The target is bacterial GDP-mannose pyrophosphatase.

Target sequence: MSVETVHVGRRIRVEVNTLTTADGKTIRRDAIRHPGAVVILPILDAEHVVLLRNFRFVIGETLWEAPAGTVEPNEALEVCAKRELLEETGYQAAKWRSLGYMYASPGVMDEKLHLFVAEELTPGTARPEPDEQLEPVTVRLDEAIRMCLDGTIRDAKTITSLLLWERLLSSHKS

Starting binder sequence: MNSMSDKEWKRYEKLLKEAAKLYRQGLPEAWKGLKAAKRRYRKGELTYEEAMAEARRLLREARAAQ

All structures and outcomes here come from computational predictions assessed at the binding interface, not from measurements.

The first round evaluates arginine in place of the binder's Lys35, and the result is predicted to bind about as tightly as the parent, meaning the best design so far. The lysine, on helix 2, hydrogen-bonds to the backbone of target Leu44. With arginine the pose shifts: the bond goes to the backbone of target Pro130, and binder Ala20 meets target Phe55. This looks like an even trade, and the edit is not kept.

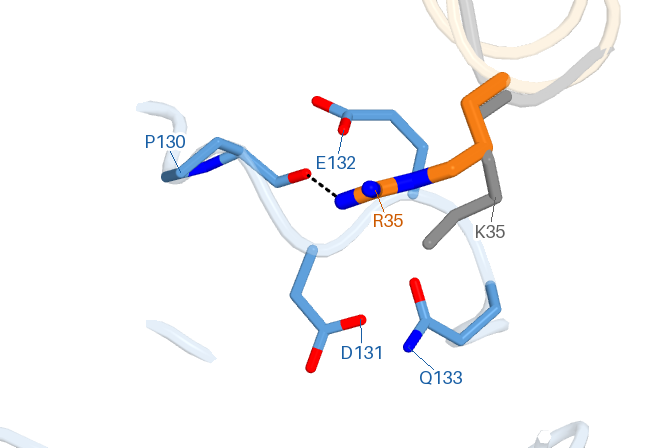
Arginine in place of Lys35 near target Pro130 and Asp131, with the old binder overlaid on the new pose, the old side chain gray, the new orange and target residues blue. Throughout, dashed lines are the polar contacts of just the one model drawn; the text goes by what most predictions agree on, which may be fewer bonds.

The next variant has arginine in place of Met4, serine in place of Asp6, phenylalanine in place of Leu16 and proline in place of Arg24, and its predicted affinity is lower. In the parent, Met4's backbone bonds to target Arg140, which Asp6 grazes, while Leu16 rests on target Leu44 and Arg24 on target Pro123. The variant has no reliable pose. Proline may disturb helix 1, though it is not tested alone.

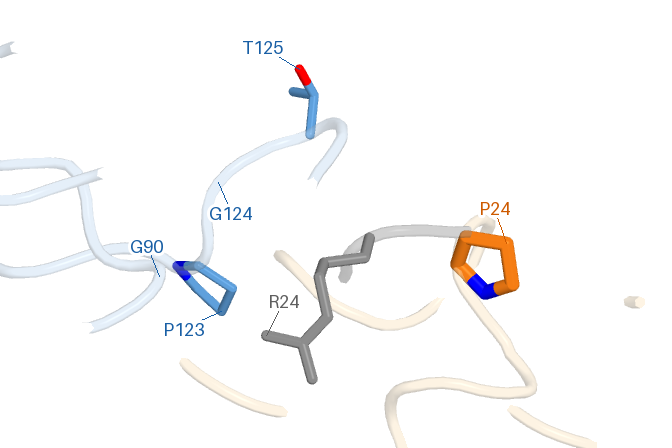
Proline in place of Arg24, on the parent's pose, near target Pro123 and Gly124.

When valine in place of Asn2, glutamine in place of Glu13, glycine in place of Lys38 and isoleucine in place of Arg42 enter the parent, predicted binding declines. The parent's Lys38 forms salt bridges with target Asp45 and Glu47, Arg42 lies against target Ala46 and Glu47, and Glu13 hydrogen-bonds to target Thr138. The new pose is uncertain, but removing two positive charges beside an acidic loop is a plausible cost.

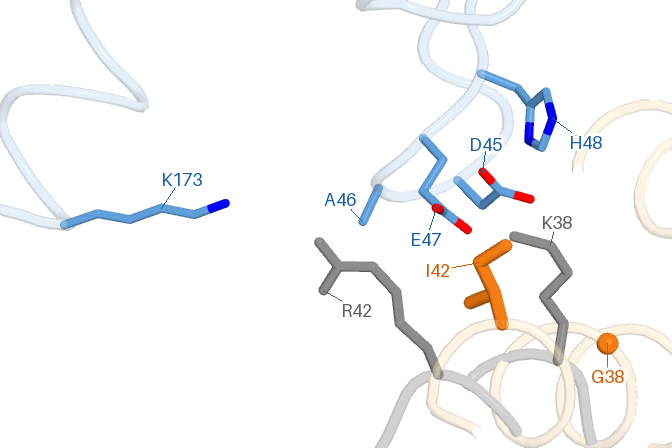
Isoleucine in place of Arg42 and glycine in place of Lys38, on the parent's pose, near target Asp45 and Glu47.

Consider tyrosine in place of Asp6, aspartate in place of Trp9, methionine in place of Tyr23 and histidine in place of Lys38, which together worsen predicted binding. On helix 1, Trp9 covers target Leu44, His48 and Thr138, and Tyr23 lies against target Thr122 and Pro123. The variant cannot be placed confidently; losing both rings and the lysine's charge could all contribute.

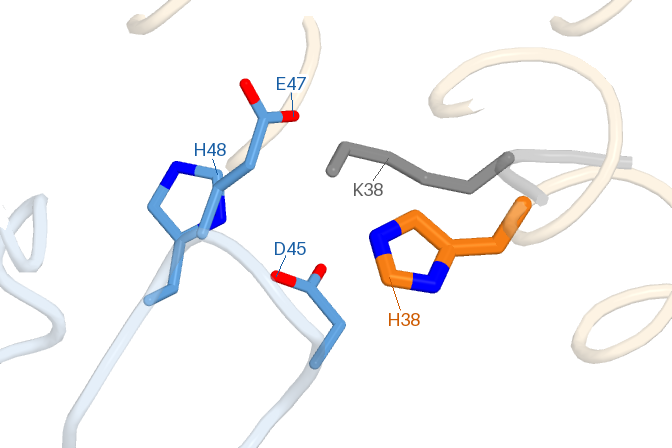
Histidine in place of Lys38, on the parent's pose, near target Asp45 and Glu47.

Putting lysine in place of Trp9, glycine in place of Ala20, methionine in place of Arg24 and histidine in place of Arg42 weakens predicted affinity. All four original residues touch the target, with Ala20 and Arg24 both against its Pro123. No dependable pose emerges, so the missing tryptophan ring and a helix loosened by glycine are only suspects.

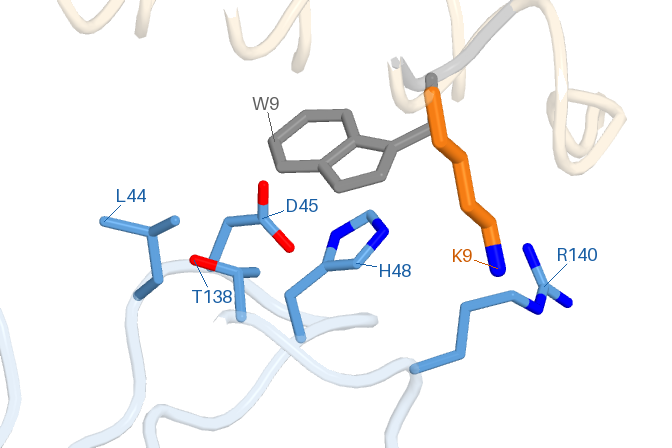
Lysine in place of Trp9, on the parent's pose, near target Leu44, His48 and Thr138.

This round evaluates leucine in place of Glu13, glycine in place of Arg24, phenylalanine in place of Trp31 and glutamate in place of Arg63, giving a binder predicted to be looser. Trp31, on helix 2, nestles among target Leu44, Tyr91, Leu121, Thr122 and Pro123 and hydrogen-bonds to that Leu121's backbone. Phenylalanine cannot make this bond, nor can leucine replace Glu13's bond to target Thr138. Either loss may matter, but the new pose is unresolved.

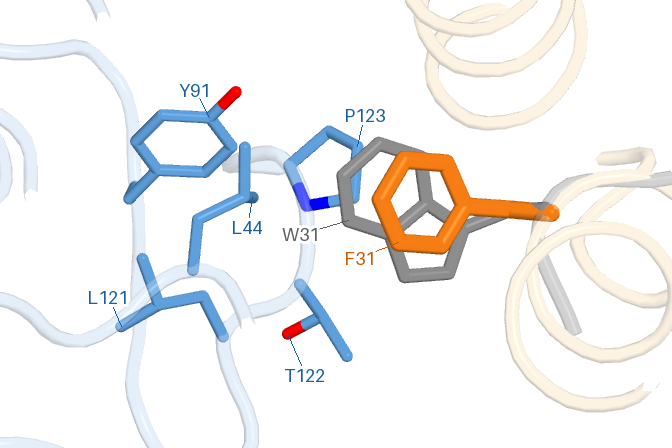
Phenylalanine in place of Trp31, on the parent's pose, near target Tyr91 and Leu121.

For valine in place of Leu27, predicted affinity is similar to the parent's. This binder loop residue makes no lasting target contact, which may explain the tolerance, although the variant's pose is itself doubtful. The starting design remains the parent.

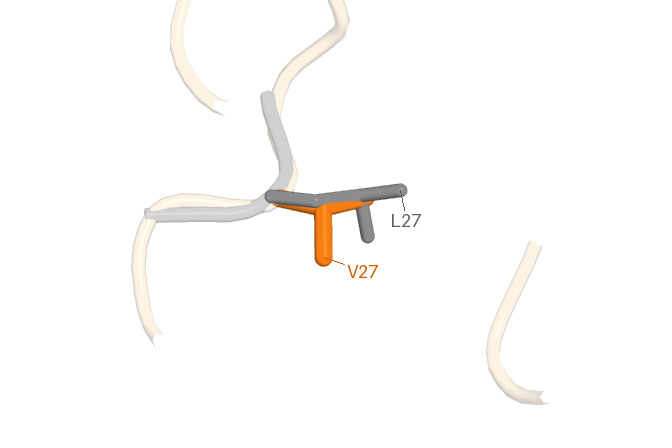
Valine in place of Leu27, with no target residue close enough to draw.

When phenylalanine in place of Leu16, glutamine in place of Arg24, phenylalanine in place of Trp31 and serine in place of Gly33 are introduced, predicted binding declines. Gly33 has no steady partner, but the others all touch target Leu44 or Pro123. Shrinking Trp31 again accompanies a loss, though the other edits and an unreliable pose prevent assigning blame.

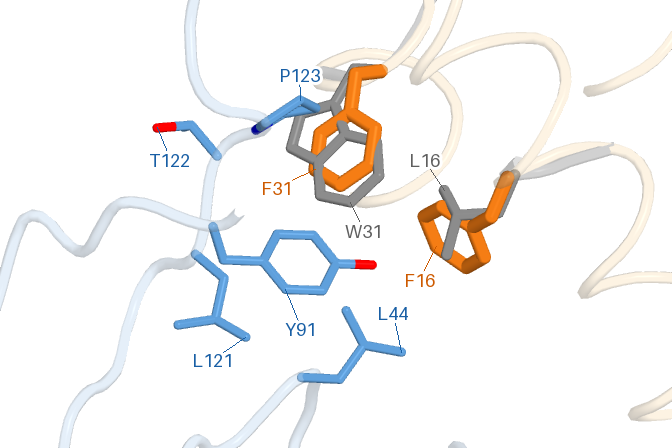
Phenylalanine in place of both Trp31 and Leu16, on the parent's pose, near target Leu44 and Pro123.

Consider phenylalanine in place of Arg42, which by itself worsens predicted binding. The arginine, on helix 2, rests against target Ala46 and Glu47, close to the like charge of target Lys173. Phenylalanine would remove that repulsion, yet it yields no convincing pose. A flexible, positive side chain seems to suit this acidic edge better.

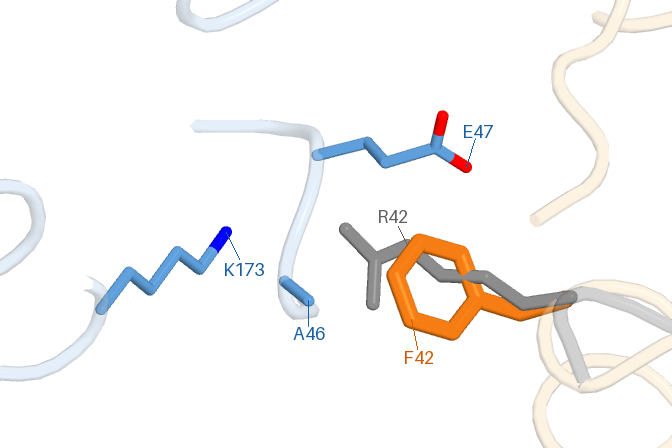
Phenylalanine in place of Arg42, on the parent's pose, near target Ala46, Glu47 and Lys173.

Putting leucine in place of Asn2, histidine in place of Leu16, valine in place of Ala20 and isoleucine in place of Lys38 weakens predicted affinity. Isoleucine cannot form salt bridges with target Asp45 and Glu47, and histidine is a more polar neighbor for target Leu44. Without a trustworthy pose, both explanations are tentative.

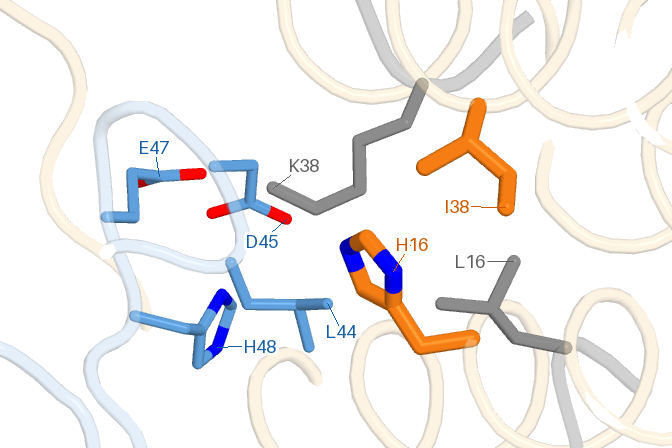
Isoleucine in place of Lys38 and histidine in place of Leu16, on the parent's pose, near target Leu44, Asp45 and Glu47.

Next evaluated are tyrosine in place of Ser3, tryptophan in place of Leu16, serine in place of Tyr23 and isoleucine in place of Trp31, and the binder is predicted to be looser. The parent's Ser3, in the opening loop, hydrogen-bonds to target Glu47 and Arg140, where tyrosine may be too bulky. Both rings against target Pro123 also disappear, perhaps contributing to the unsettled pose.

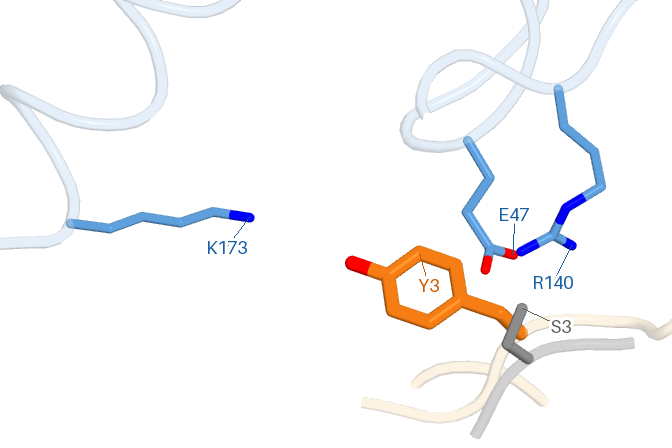
Tyrosine in place of Ser3, on the parent's pose, near target Glu47 and Arg140.

For glutamine in place of Trp9, predicted affinity is lower than the parent's. No clear pose forms, and this time a single edit is responsible. Glutamine, smaller and polar, probably cannot match the broad ring lying across target Leu44, His48 and Thr138.

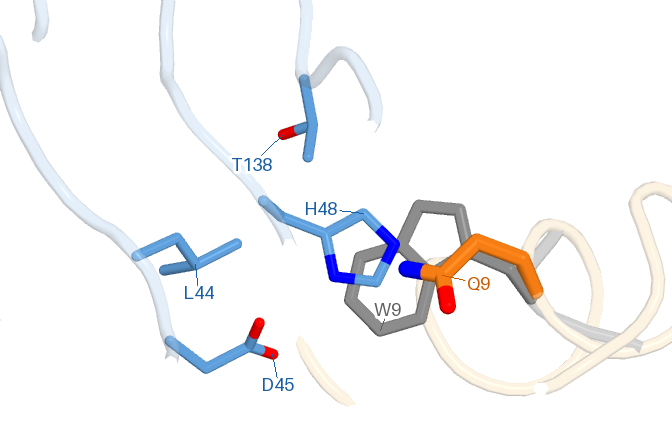
Glutamine in place of Trp9, on the parent's pose, near target Leu44, His48 and Thr138.

When aspartate in place of Trp9, tryptophan in place of Leu16, arginine in place of Lys38 and tyrosine in place of Arg42 are introduced, predicted binding holds roughly steady. The binder sits differently, however: Asp9 has no stable contact, Trp16 and Arg38 lean on target Arg127 despite the arginines' like charges, and Tyr42 meets target Leu86. These contacts may offset the lost ones, so the result does not show that Trp9 is dispensable in the original pose. The parent is unchanged.

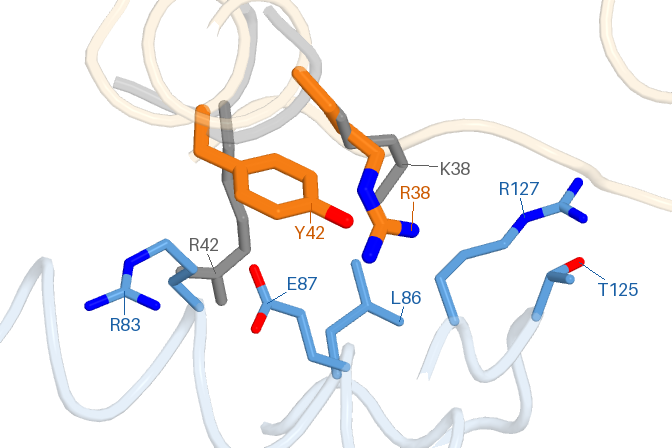
Arginine in place of Lys38 and tyrosine in place of Arg42 near target Leu86 and Arg127, with the old binder overlaid on the new pose.

Consider threonine in place of Ser3, glutamate in place of Lys32, arginine in place of Lys35 and phenylalanine in place of Tyr41, which together greatly improve predicted binding. The pose shifts, and Thr3 rests against target Glu47 instead of making serine's hydrogen bonds. Arg35 keeps the bond to the backbone of target Leu44, while Glu32 and Phe41, on helix 2, make no steady target contact. The contacts do not explain so large a gain, and Arg35 alone was neutral. All four edits carry forward in the new parent.

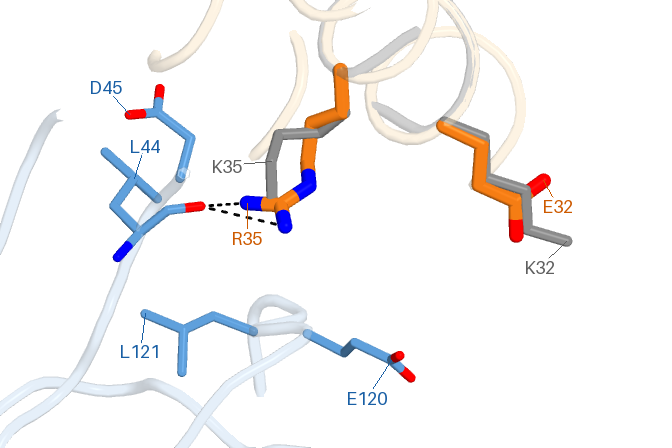
Arginine in place of Lys35 and glutamate in place of Lys32, with target Leu44, Asp45 and Glu120.

Putting serine in place of Tyr23, aspartate in place of both Arg24 and Arg35, and methionine in place of Arg42 sharply weakens predicted affinity. In this parent, Tyr23 and Arg24 touch target Pro123, and Arg24 also bonds to the backbone of target Gly124. The variant lacks a credible pose, plausibly because it loses that packing and turns helix 2 more negative beside the target's acidic loop.

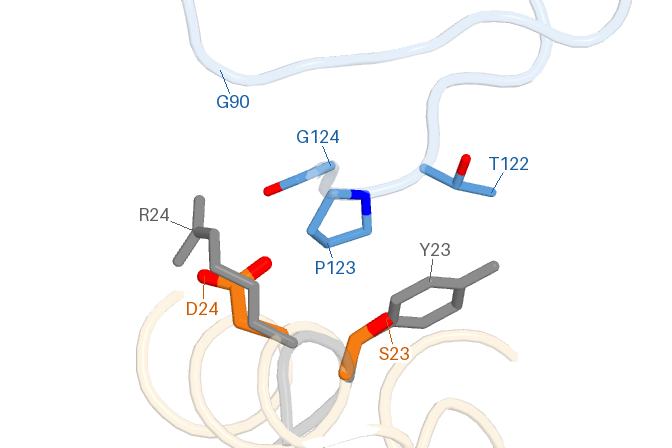
Aspartate in place of Arg24 and serine in place of Tyr23, on the parent's pose, near target Pro123 and Gly124.

This round evaluates phenylalanine in place of Trp9, arginine in place of Lys10, aspartate in place of Glu13 and tyrosine in place of Lys38, and the prediction is a looser binder. Phe9 touches target His48 and Thr138 but misses Leu44. Tyr38 trades the salt bridges for a hydrogen bond to target Glu47 and contact with target His48. Asp13 keeps the bond to target Thr138, and Arg10 has no steady partner. Elsewhere, binder Trp31 loses target Leu121 and binder Tyr23 loses target Thr122. New contacts from Arg24 to target Gly90 and Arg35 to target Leu44 apparently do not compensate.

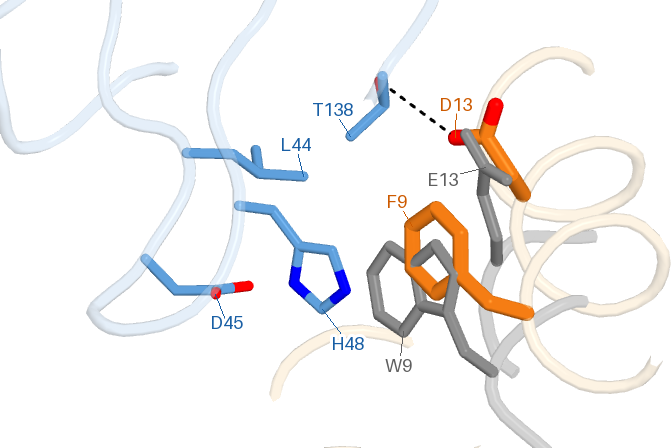
Phenylalanine in place of Trp9 and aspartate in place of Glu13, with target Leu44, His48 and Thr138.

With glutamate in place of Ala20, phenylalanine in place of Tyr23, methionine in place of Arg24 and glutamate in place of Lys38, predicted affinity is far lower. The first three positions all touch target Pro123, where Glu20 would add bulk and charge. Glu38 would face target Asp45 and Glu47, probably turning attraction into repulsion, though no firm pose confirms this.

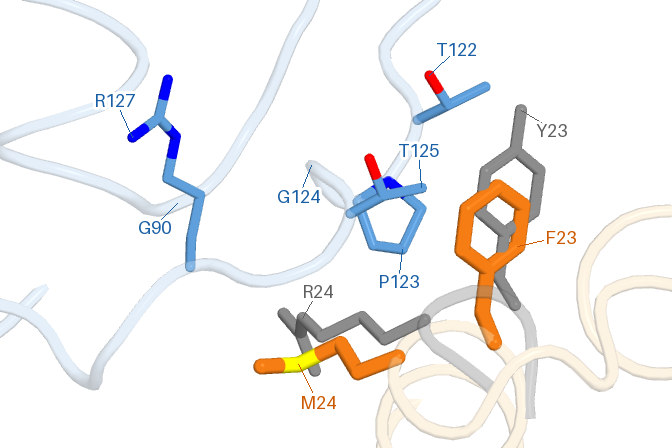
Methionine in place of Arg24 and phenylalanine in place of Tyr23, with target Thr122, Pro123 and Gly124.

When arginine in place of Lys10 is introduced alone, predicted binding improves, and this variant becomes the parent. Neither side chain at this helix 1 position steadily touches the target, so its contacts offer no explanation. The same edit appeared in an earlier losing group, whose other edits presumably masked its benefit.

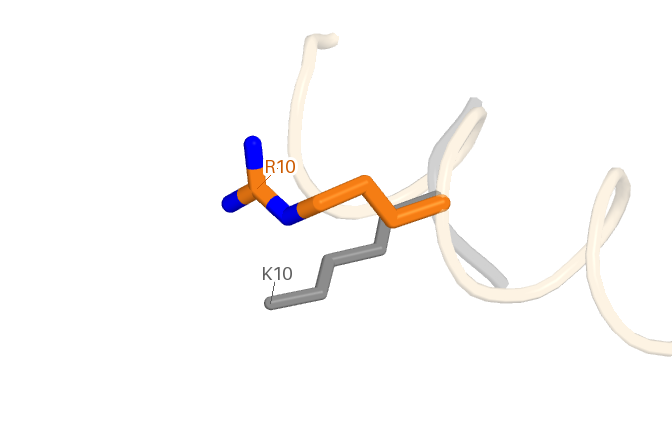
Arginine in place of Lys10, with no target residue close enough to draw.

Putting lysine in place of Trp9 greatly weakens predicted affinity, and the edit is dropped. With the ring over target Leu44, His48 and Thr138 gone, the binder has no well-defined pose. As with glutamine, a slender polar side chain appears to be a poor substitute.

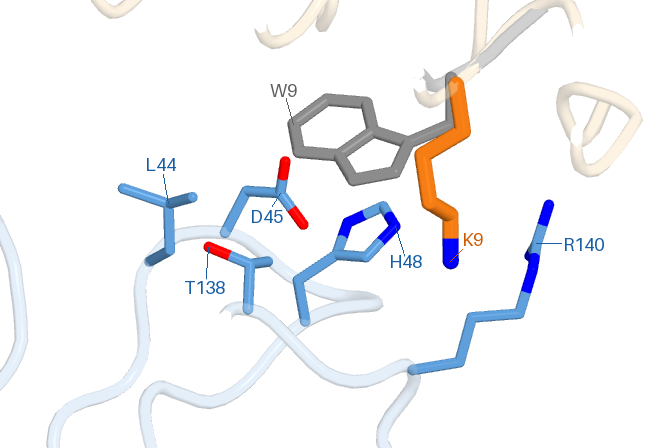
Lysine in place of Trp9, on the parent's pose, near target Leu44, His48 and Thr138.

The best design overall is: MNTMSDKEWRRYEKLLKEAAKLYRQGLPEAWEGLRAAKRRFRKGELTYEEAMAEARRLLREARAAQ

It carries Thr3, Arg10, Glu32, Arg35 and Phe41, has a confidently modelled interface, and is predicted to bind far better than the starting design.

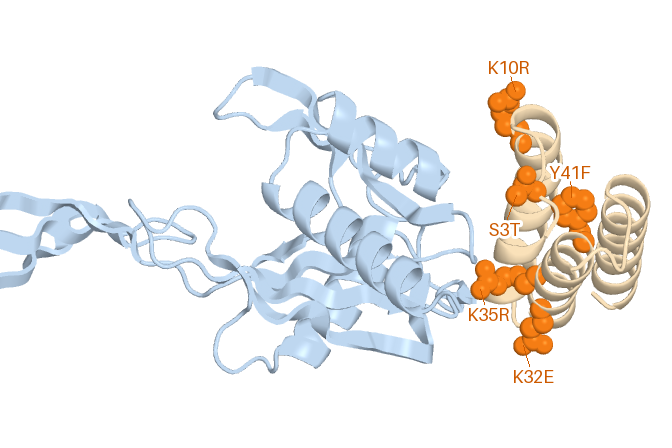
The whole final complex, with the target pale blue, the binder pale orange and side chains that differ from the start as orange spheres.

For this target, the predictions favor two binder tryptophans sharing target Leu44. Trp9 also covers target His48 and Thr138, and single edits support its importance. Trp31 reaches target Tyr91 and the stretch from Leu121 to Pro123, though its evidence comes only from grouped edits. With the same caveat, a small Ala20, an aromatic Tyr23 and a long Arg24 suit the surface around target Pro123.

Beside target Asp45 and Glu47, the predictions favor positive side chains on helix 2: Lys38 for salt bridges, Arg42 for packing, and Arg35 for a bond to the backbone of target Leu44. Binder Glu13 bonds to target Thr138, while binder Asp6 and the backbone of Met4 engage target Arg140. In this pose, the predictions disfavor polar or charged replacements for Trp9, phenylalanine at position 42, and combinations that remove the positive charge at 38 or strip the rings from around target Pro123. They also reward arginine at position 10, even without a steady target contact.